Side-chain replacements in a nanobody against a DNA repair methyltransferase

A surface that mixes charged, polar and nonpolar groups poses a chemical problem: a binder must cover the nonpolar groups while compensating the others for the water they lose. Helices and loops form such a site on the target, a methylated-DNA--[protein]-cysteine S-methyltransferase from Burkholderiaceae. All structures and binding effects described here came from computation, not measurement.

Target sequence: MKNLPFDAPAGRAAGASRTQPGMKPFDAVIDAPFGKVGIRADESSVREIVYLPGDIRSIAPESPLAMAAAAQIRAYFQTPSTRFDLPLAIGGTAFQRRVWQGISSIAPGSVWTYGQLAREIGSVPRAVGQACGSNPLPIVIPCHRVVASGGIGGFAHHPGEGFYRNVKRWLLAHEGVSIA

Starting nanobody: DVQLVESGGGLVQPGGSLRLSCAASGFSFRINNMGWFRQAPGKEREFIGAIRNQYSRTYYADSEQGRFTISRDNSKNTLYLQMNSLRPEDTAVYYCAKINWWYVFDLTVENVDYWGQGTLVTVSS

This is the structural model for those sequences.
Amino acid sequence: MKNLPFDAPAGRAAGASRTQPGMKPFDAVIDAPFGKVGIRADESSVREIVYLPGDIRSIAPESPLAMAAAAQIRAYFQTPSTRFDLPLAIGGTAFQRRVWQGISSIAPGSVWTYGQLAREIGSVPRAVGQACGSNPLPIVIPCHRVVASGGIGGFAHHPGEGFYRNVKRWLLAHEGVSIA
Amino acid sequence: DVQLVESGGGLVQPGGSLRLSCAASGFSFRINNMGWFRQAPGKEREFIGAIRNQYSRTYYADSEQGRFTISRDNSKNTLYLQMNSLRPEDTAVYYCAKINWWYVFDLTVENVDYWGQGTLVTVSS
Repeated sequence: MKNLPFDAPAGRAAGASRTQPGMKPFDAVIDAPFGKVGIRADESSVREIVYLPGDIRSIAPESPLAMAAAAQIRAYFQTPSTRFDLPLAIGGTAFQRRVWQGISSIAPGSVWTYGQLAREIGSVPRAVGQACGSNPLPIVIPCHRVVASGGIGGFAHHPGEGFYRNVKRWLLAHEGVSIA
Repeated sequence: DVQLVESGGGLVQPGGSLRLSCAASGFSFRINNMGWFRQAPGKEREFIGAIRNQYSRTYYADSEQGRFTISRDNSKNTLYLQMNSLRPEDTAVYYCAKINWWYVFDLTVENVDYWGQGTLVTVSS
């Protein structure tokens, strides 16, 4: 799960000008049951998906790829088993990409613990958890399906109650998974 | 150490069928994307198709005409290529590949992390 900052003043988030220093404008901002979802895409690939608060101004996708990404994410909000078919531009280290590939194998309605994922890729839970929090394409790479052995765990580098844990809880419930 | 071992190649008549297998070891098969490539005599190695770790979703080269089917069996760490309606121009060495895959339509040899040794398929009367 990639944790992008939402700490920018609310006035900076208005419309197509929702940017922070060093960040590019979103190519789409669509409604989600938990708030909004931001999409960054170029001509050939989807680069980033961002969980956003509900008060962020919507931005209609205009490029073919941004439209495809928005459509597939909306379909997922209706149908948990939606299969994503999008070209993705994945940065990160080789280790991070191994973790994200492992996450991608977890079907909707299933969860793995950080320990299970770590065993699968030949690593340890703490390293895997850090890579999960750095996921640049949440939903499409379903990091919400990785949980702690004792409960839902943290999300997007946030270990406690708050927006991100509520997003994780909603996504799991949407997929038919009940976790306290 | 990663190993990919293809089998099932051989001589087959035009119109016939073959099923290629690729036994994988040395990595977690079920979390990895896999693919098939082939190299005809005197030609560059070309992409046939791939299968993702996610829901066994398959993708085929644009030139593929529906005669080939890729599948996987995670319990056996095995990748398959079912080839039907074979033609002489399908004569090639067929390679199993472990793919570093994040694009749907533009897979090339540069997306391959590890290659198998190859299995020869000859289509001739």

Numbering is sequential along each chain and follows no antibody scheme. Every replacement was made in the nanobody, and each design was built on and compared with the best design so far.

1. Tyr55Asp and Trp102Pro came together. Tyr55 had touched target Arg83, Ala107 and Pro108, and Trp102 had covered target Leu88, Ile90, Trp100, Gln101 and Ile141. So altered, the nanobody was predicted to bind more readily, and both replacements were kept. The pose shifted: Asp55 formed a salt bridge with target Arg83, Pro102 touched target Ile90, and binder Trp101 settled against target Ile90 and Trp100. Either the charge pair or the repacking may have helped.

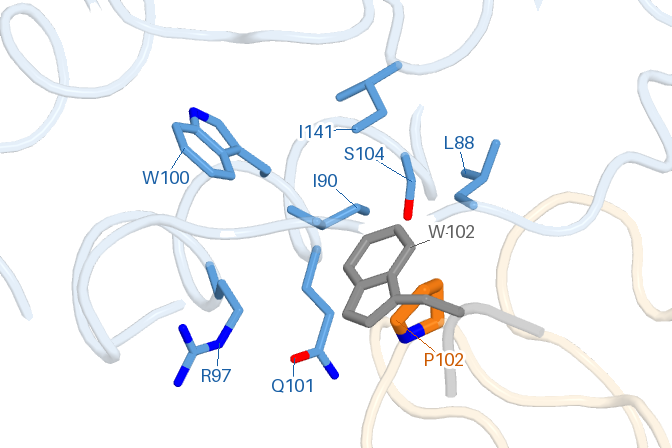
Trp102Pro near target Ile90 and Trp100, with the old side chain gray, the new one orange and target residues blue. These views use one predicted model apiece and draw its polar contacts as dashes; the discussion ignores those that don't recur across predictions.

2. Arg30Phe changed a residue lying against target Trp112 and Glu120, while Trp101Phe changed one nestled among target Ile90, Trp100, Gln101, Ser104 and Ile141. The model expected binding to fall. Both phenylalanines kept those neighbors, but position 101 exchanged its hydrogen bond to target Ser104 for a backbone bond to target Arg97. Losing the indole NH, or the positive charge beside target Glu120, may explain the decline.

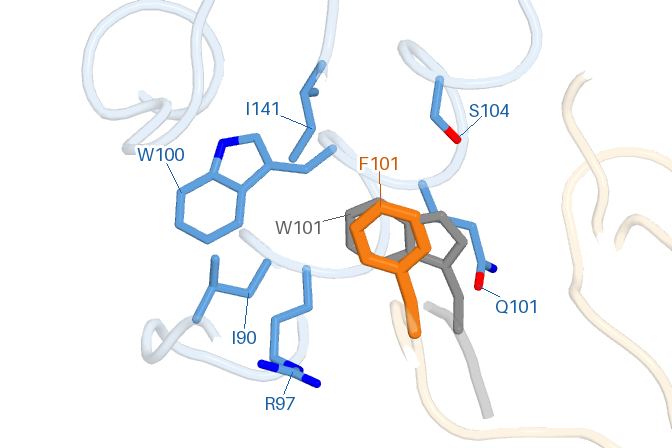
Trp101Phe among target Ile90, Trp100, Ser104 and Ile141.

3. Asn53Glu was paired with Trp101Ser. Asn53 had hydrogen-bonded to target Ser104 and the backbone of target Gln101, beside the patch covered by binder Trp101. By the model's reckoning, this variant was a far weaker binder. No reliable pose emerged, but removing a large ring and charging a hydrogen-bonding position could both have been costly.

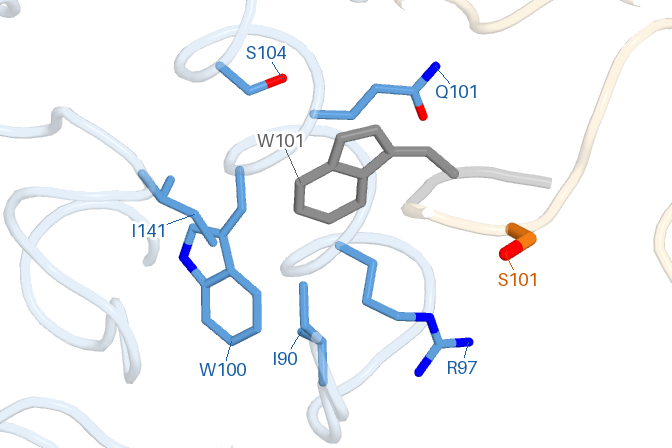
Trp101Ser, laid onto the earlier pose, near target Ile90, Trp100 and Ile141.

4. Tyr59Arg replaced a hydrogen-bond partner of target Asp85, and Pro102Trp replaced the proline touching target Ile90. Predicted binding afterward was far weaker, and the nanobody could not be placed with confidence. The restored tryptophan may have competed with binder Trp101 for one patch, although Arg59 could also have been responsible.

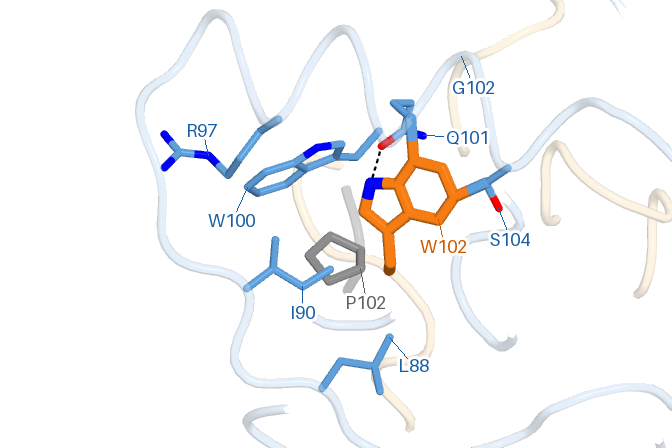
Pro102Trp near target Leu88, Ile90 and Trp100.

5. Asn32Leu and Arg57Asn altered, respectively, a hydrogen-bond partner of target Gln101 and a salt-bridge partner of target Asp85. For this variant, modelled binding deteriorated. Leu32 only grazed target Gln101, while Asn57 hydrogen-bonded to target Arg83, which lost its salt bridge to binder Asp55. A new bridge from binder Arg52 to target Asp85 apparently did not repay the polar losses.

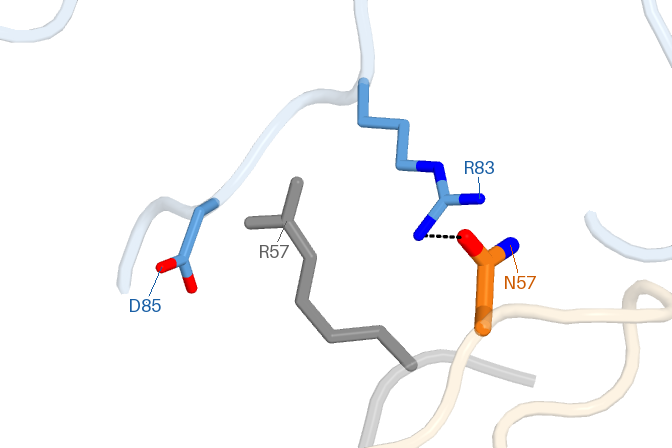
Arg57Asn beside target Arg83 and Asp85.

6. Gln54Gly and Tyr59Gly removed side chains that had rested on target Ser104 and Asp85, respectively. The pair left predicted affinity higher and was carried forward. Gly54 just brushed target Ser104 and Ser105, and Gly59 made no lasting contact. The contacts did not explain the gain, though glycine may have eased the conformation of CDR2.

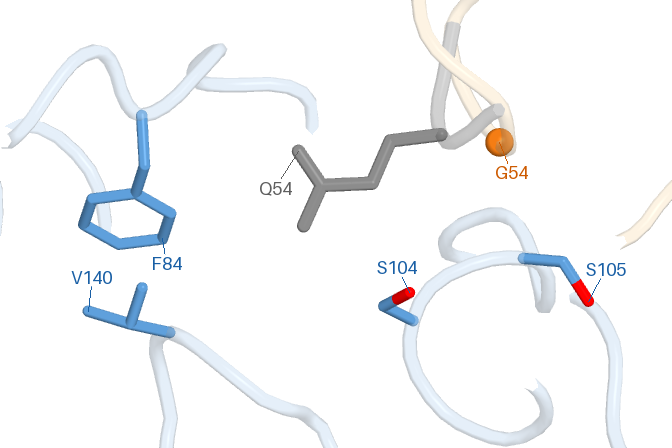
Gln54Gly near target Ser104 and Ser105.

7. Asn32His and Pro102Trp changed the residues that hydrogen-bonded to target Gln101 and touched target Ile90, respectively. The nanobody was now predicted to bind far less readily, and its position was uncertain. As in design 4, crowding between adjacent tryptophans was plausible, but the accompanying replacement prevented a firm assignment.

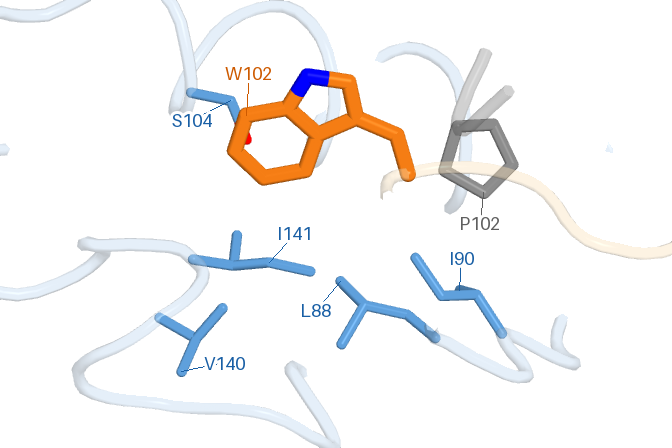
Pro102Trp near target Leu88, Ile90 and Ile141.

8. Ser28Tyr replaced a hydrogen-bond partner of target Glu120, and Gly54Tyr replaced the glycine skirting target Ser104 and Ser105. The model expected binding to fall sharply and offered no dependable pose. One or both positions may have accommodated a bulky ring poorly.

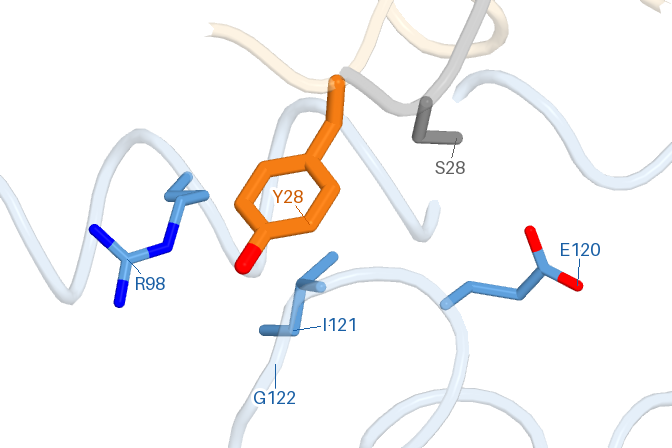
Ser28Tyr near target Glu120, Ile121 and Gly122.

9. Ile31Gln accompanied Asn53Gln. Ile31 had lain against target Gln101, Gly102, Ser105 and Glu120, while Asn53 had bonded to target Gln101 and Ser104. By the model's reckoning, this was a much weaker binder, with no trustworthy pose. Added polarity at position 31 may have spoiled the packing, or the extra methylene at position 53 may have misplaced the amide.

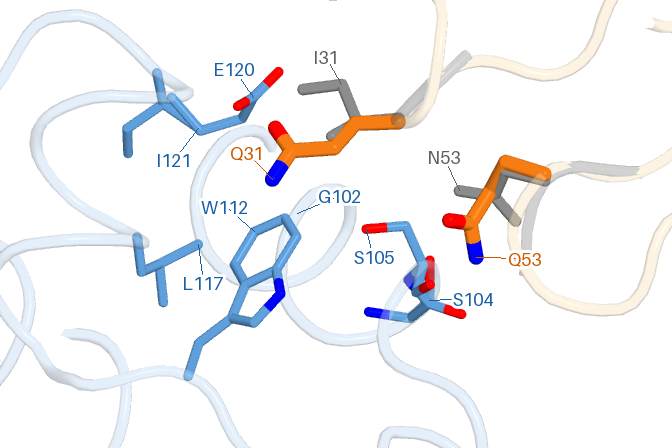
Ile31Gln and Asn53Gln, laid onto the earlier pose, near target Ser104, Ser105 and Glu120.

10. Phe105Arg changed a CDR3 residue that had no persistent contact with the target. Computed binding afterward was far weaker. Without a reliable pose, contacts could not explain the loss. One possibility was excess positive charge, since binder Arg57 already lay near target Arg83.

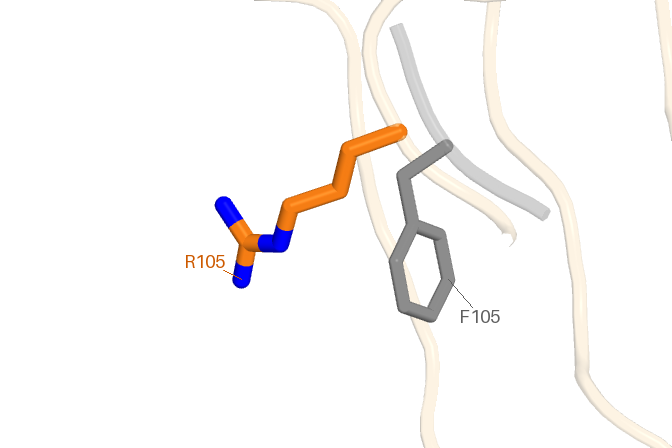
Phe105Arg, laid onto the earlier pose, with no target residue close enough to draw.

11. Arg57His replaced the arginine that formed a salt bridge with target Asp85. Modelled binding improved, and His57 was retained. The histidine gave up the bridge and leaned against target Arg83. A compact, mostly neutral ring probably suited that positive neighbor better, even though binder Arg52 now approached it.

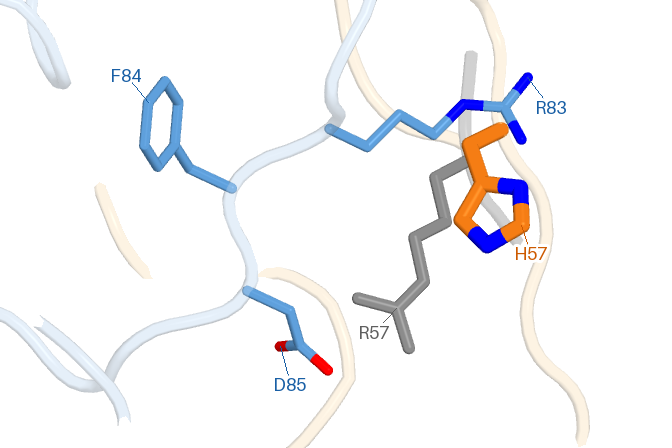
Arg57His beside target Arg83, Phe84 and Asp85.

12. Arg30Gln and Asn53His altered residues that touched target Glu120 and hydrogen-bonded to target Ser104, respectively. Together they left predicted affinity far lower, with no well-defined complex. Histidine may have been unable to reproduce the asparagine's geometry, although the two effects were not separated.

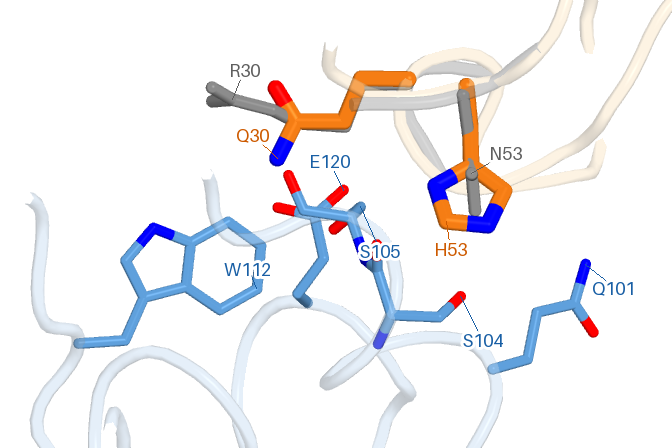
Asn53His and Arg30Gln, laid onto the earlier pose, near target Ser104 and Glu120.

13. Phe105Arg was tried again, now alongside His57, with the phenylalanine still lacking a steady target partner. The nanobody was predicted to bind about as before, and the replacement was not kept. Arg105 formed a salt bridge with target Asp85, perhaps offset by the lost bond between binder Asn53 and target Ser104. Only position 57 differed from design 10, suggesting that Arg105 became tolerable once Arg57 was gone.

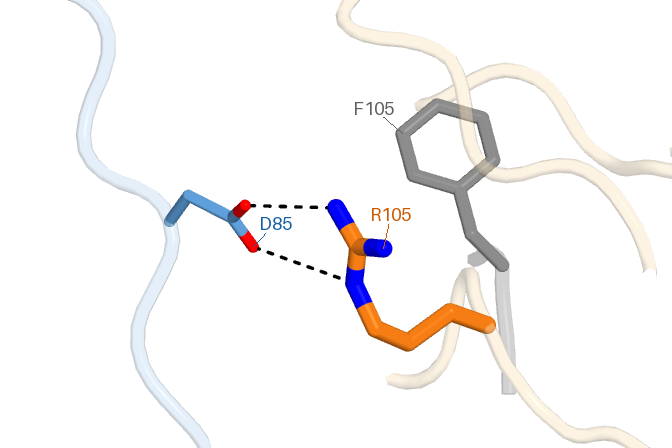
Phe105Arg beside target Asp85.

14. Gly59Tyr was combined with Phe105Arg, at two positions without lasting target contacts. The model expected binding to rise, and both were carried forward. Arg105 again paired with target Asp85, binder Arg52 pressed against target Arg83, and Tyr59 only skimmed those two target residues. Comparison with design 13 credited the gain to Tyr59 in this setting, perhaps through support of neighboring side chains.

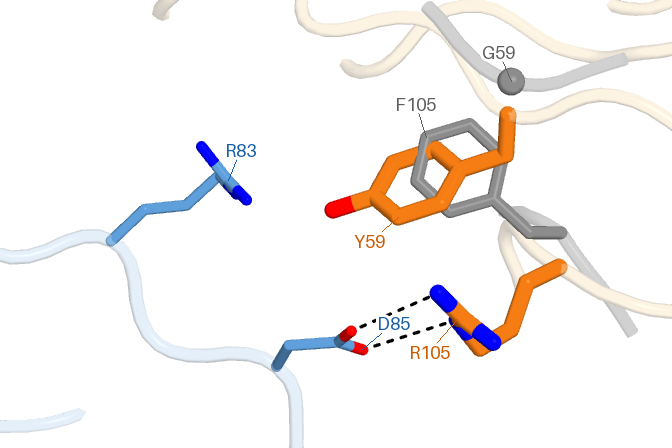
Phe105Arg and Gly59Tyr near target Arg83 and Asp85.

15. Arg52Tyr replaced an arginine that lay against the like-charged target Arg83 and hydrogen-bonded to the backbone of target Phe84. By the model's reckoning, the variant was a weaker binder than the best design so far. Tyr52 kept the packing but lost the hydrogen bond, which apparently mattered more than relief from repulsion.

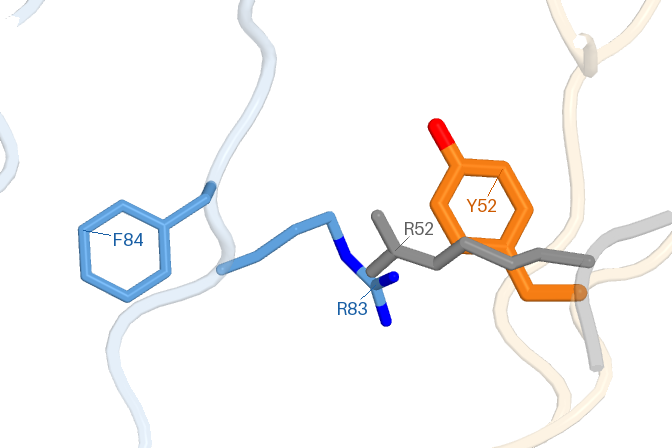
Arg52Tyr beside target Arg83 and Phe84.

16. Asn53Arg changed only the asparagine bonded to target Gln101 and Ser104. Predicted binding afterward was far weaker. Arg53 touched target Ser104 and Ser105 but made neither bond. The pose shifted, and binder Arg52 and Trp101 lost their hydrogen bonds too, suggesting that the long side chain disturbed a wider network.

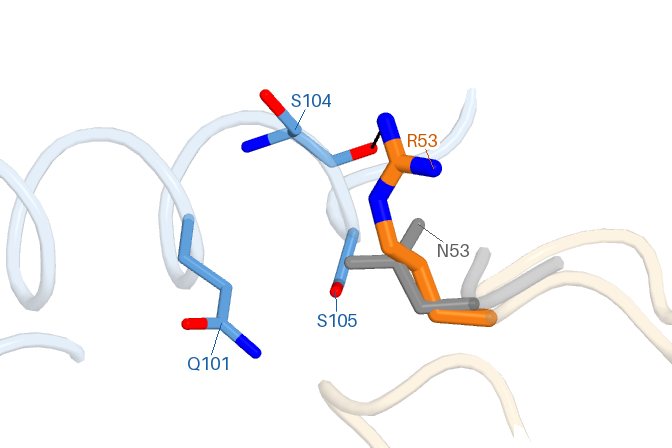
Asn53Arg near target Gln101, Ser104 and Ser105.

17. Ser28Phe and Arg105Ser replaced the polar partners of target Glu120 and Asp85, respectively. Modelled binding deteriorated. Phe28 spread over target Glu120, Ile121 and Gly122 without a hydrogen bond, while Ser105 of the binder scarcely reached target Asp85. The added packing probably failed to offset the lost polar bonds and the withdrawal of binder Arg30 and Ile31 from target Glu120.

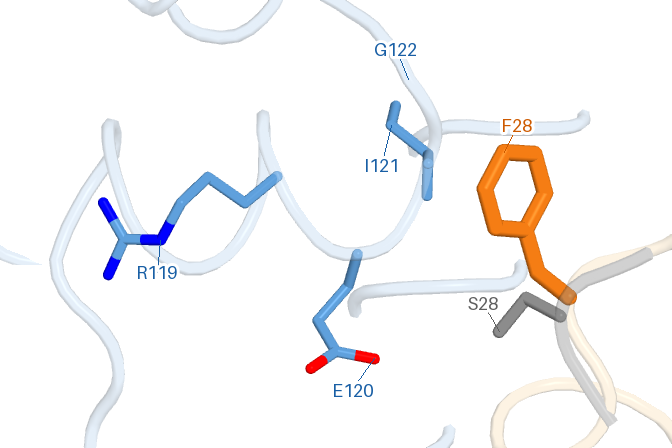
Ser28Phe near target Glu120, Ile121 and Gly122.

Design 14 was the best overall, with a confidently modelled interface and far stronger predicted binding than the start. It carried Gln54Gly, Tyr55Asp, Arg57His, Trp102Pro and Phe105Arg, with position 59 restored to tyrosine.

Final nanobody: DVQLVESGGGLVQPGGSLRLSCAASGFSFRINNMGWFRQAPGKEREFIGAIRNGDSHTYYADSEQGRFTISRDNSKNTLYLQMNSLRPEDTAVYYCAKINWPYVRDLTVENVDYWGQGTLVTVSS

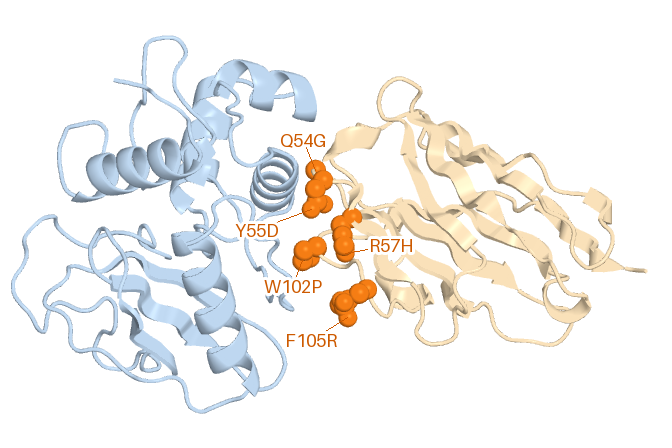
The final complex, with the target pale blue, the binder pale orange and side chains that differ from the start as orange spheres.

The predictions favored a tryptophan at binder position 101, covering target Ile90, Trp100 and Ile141 while bonding to target Ser104, with proline beside it at 102. Along the target's helices they favored short hydrogen-bonding side chains at binder positions 28, 32 and especially 53, supported by packing from binder Ile31 and Arg30. At the target loop from Arg83 to Asp85, the preferred binder combination was Arg52 for the backbone bond, His57 for packing and Arg105 for the salt bridge, accompanied by Gly54, Asp55 and Tyr59. The predictions argued against enlarging Asn53, exchanging Arg52 for tyrosine, or placing arginine at both 57 and 105. On the weaker evidence of paired replacements, they also disfavored shrinking Trp101 or putting aromatic rings at binder positions 28, 54 and 102.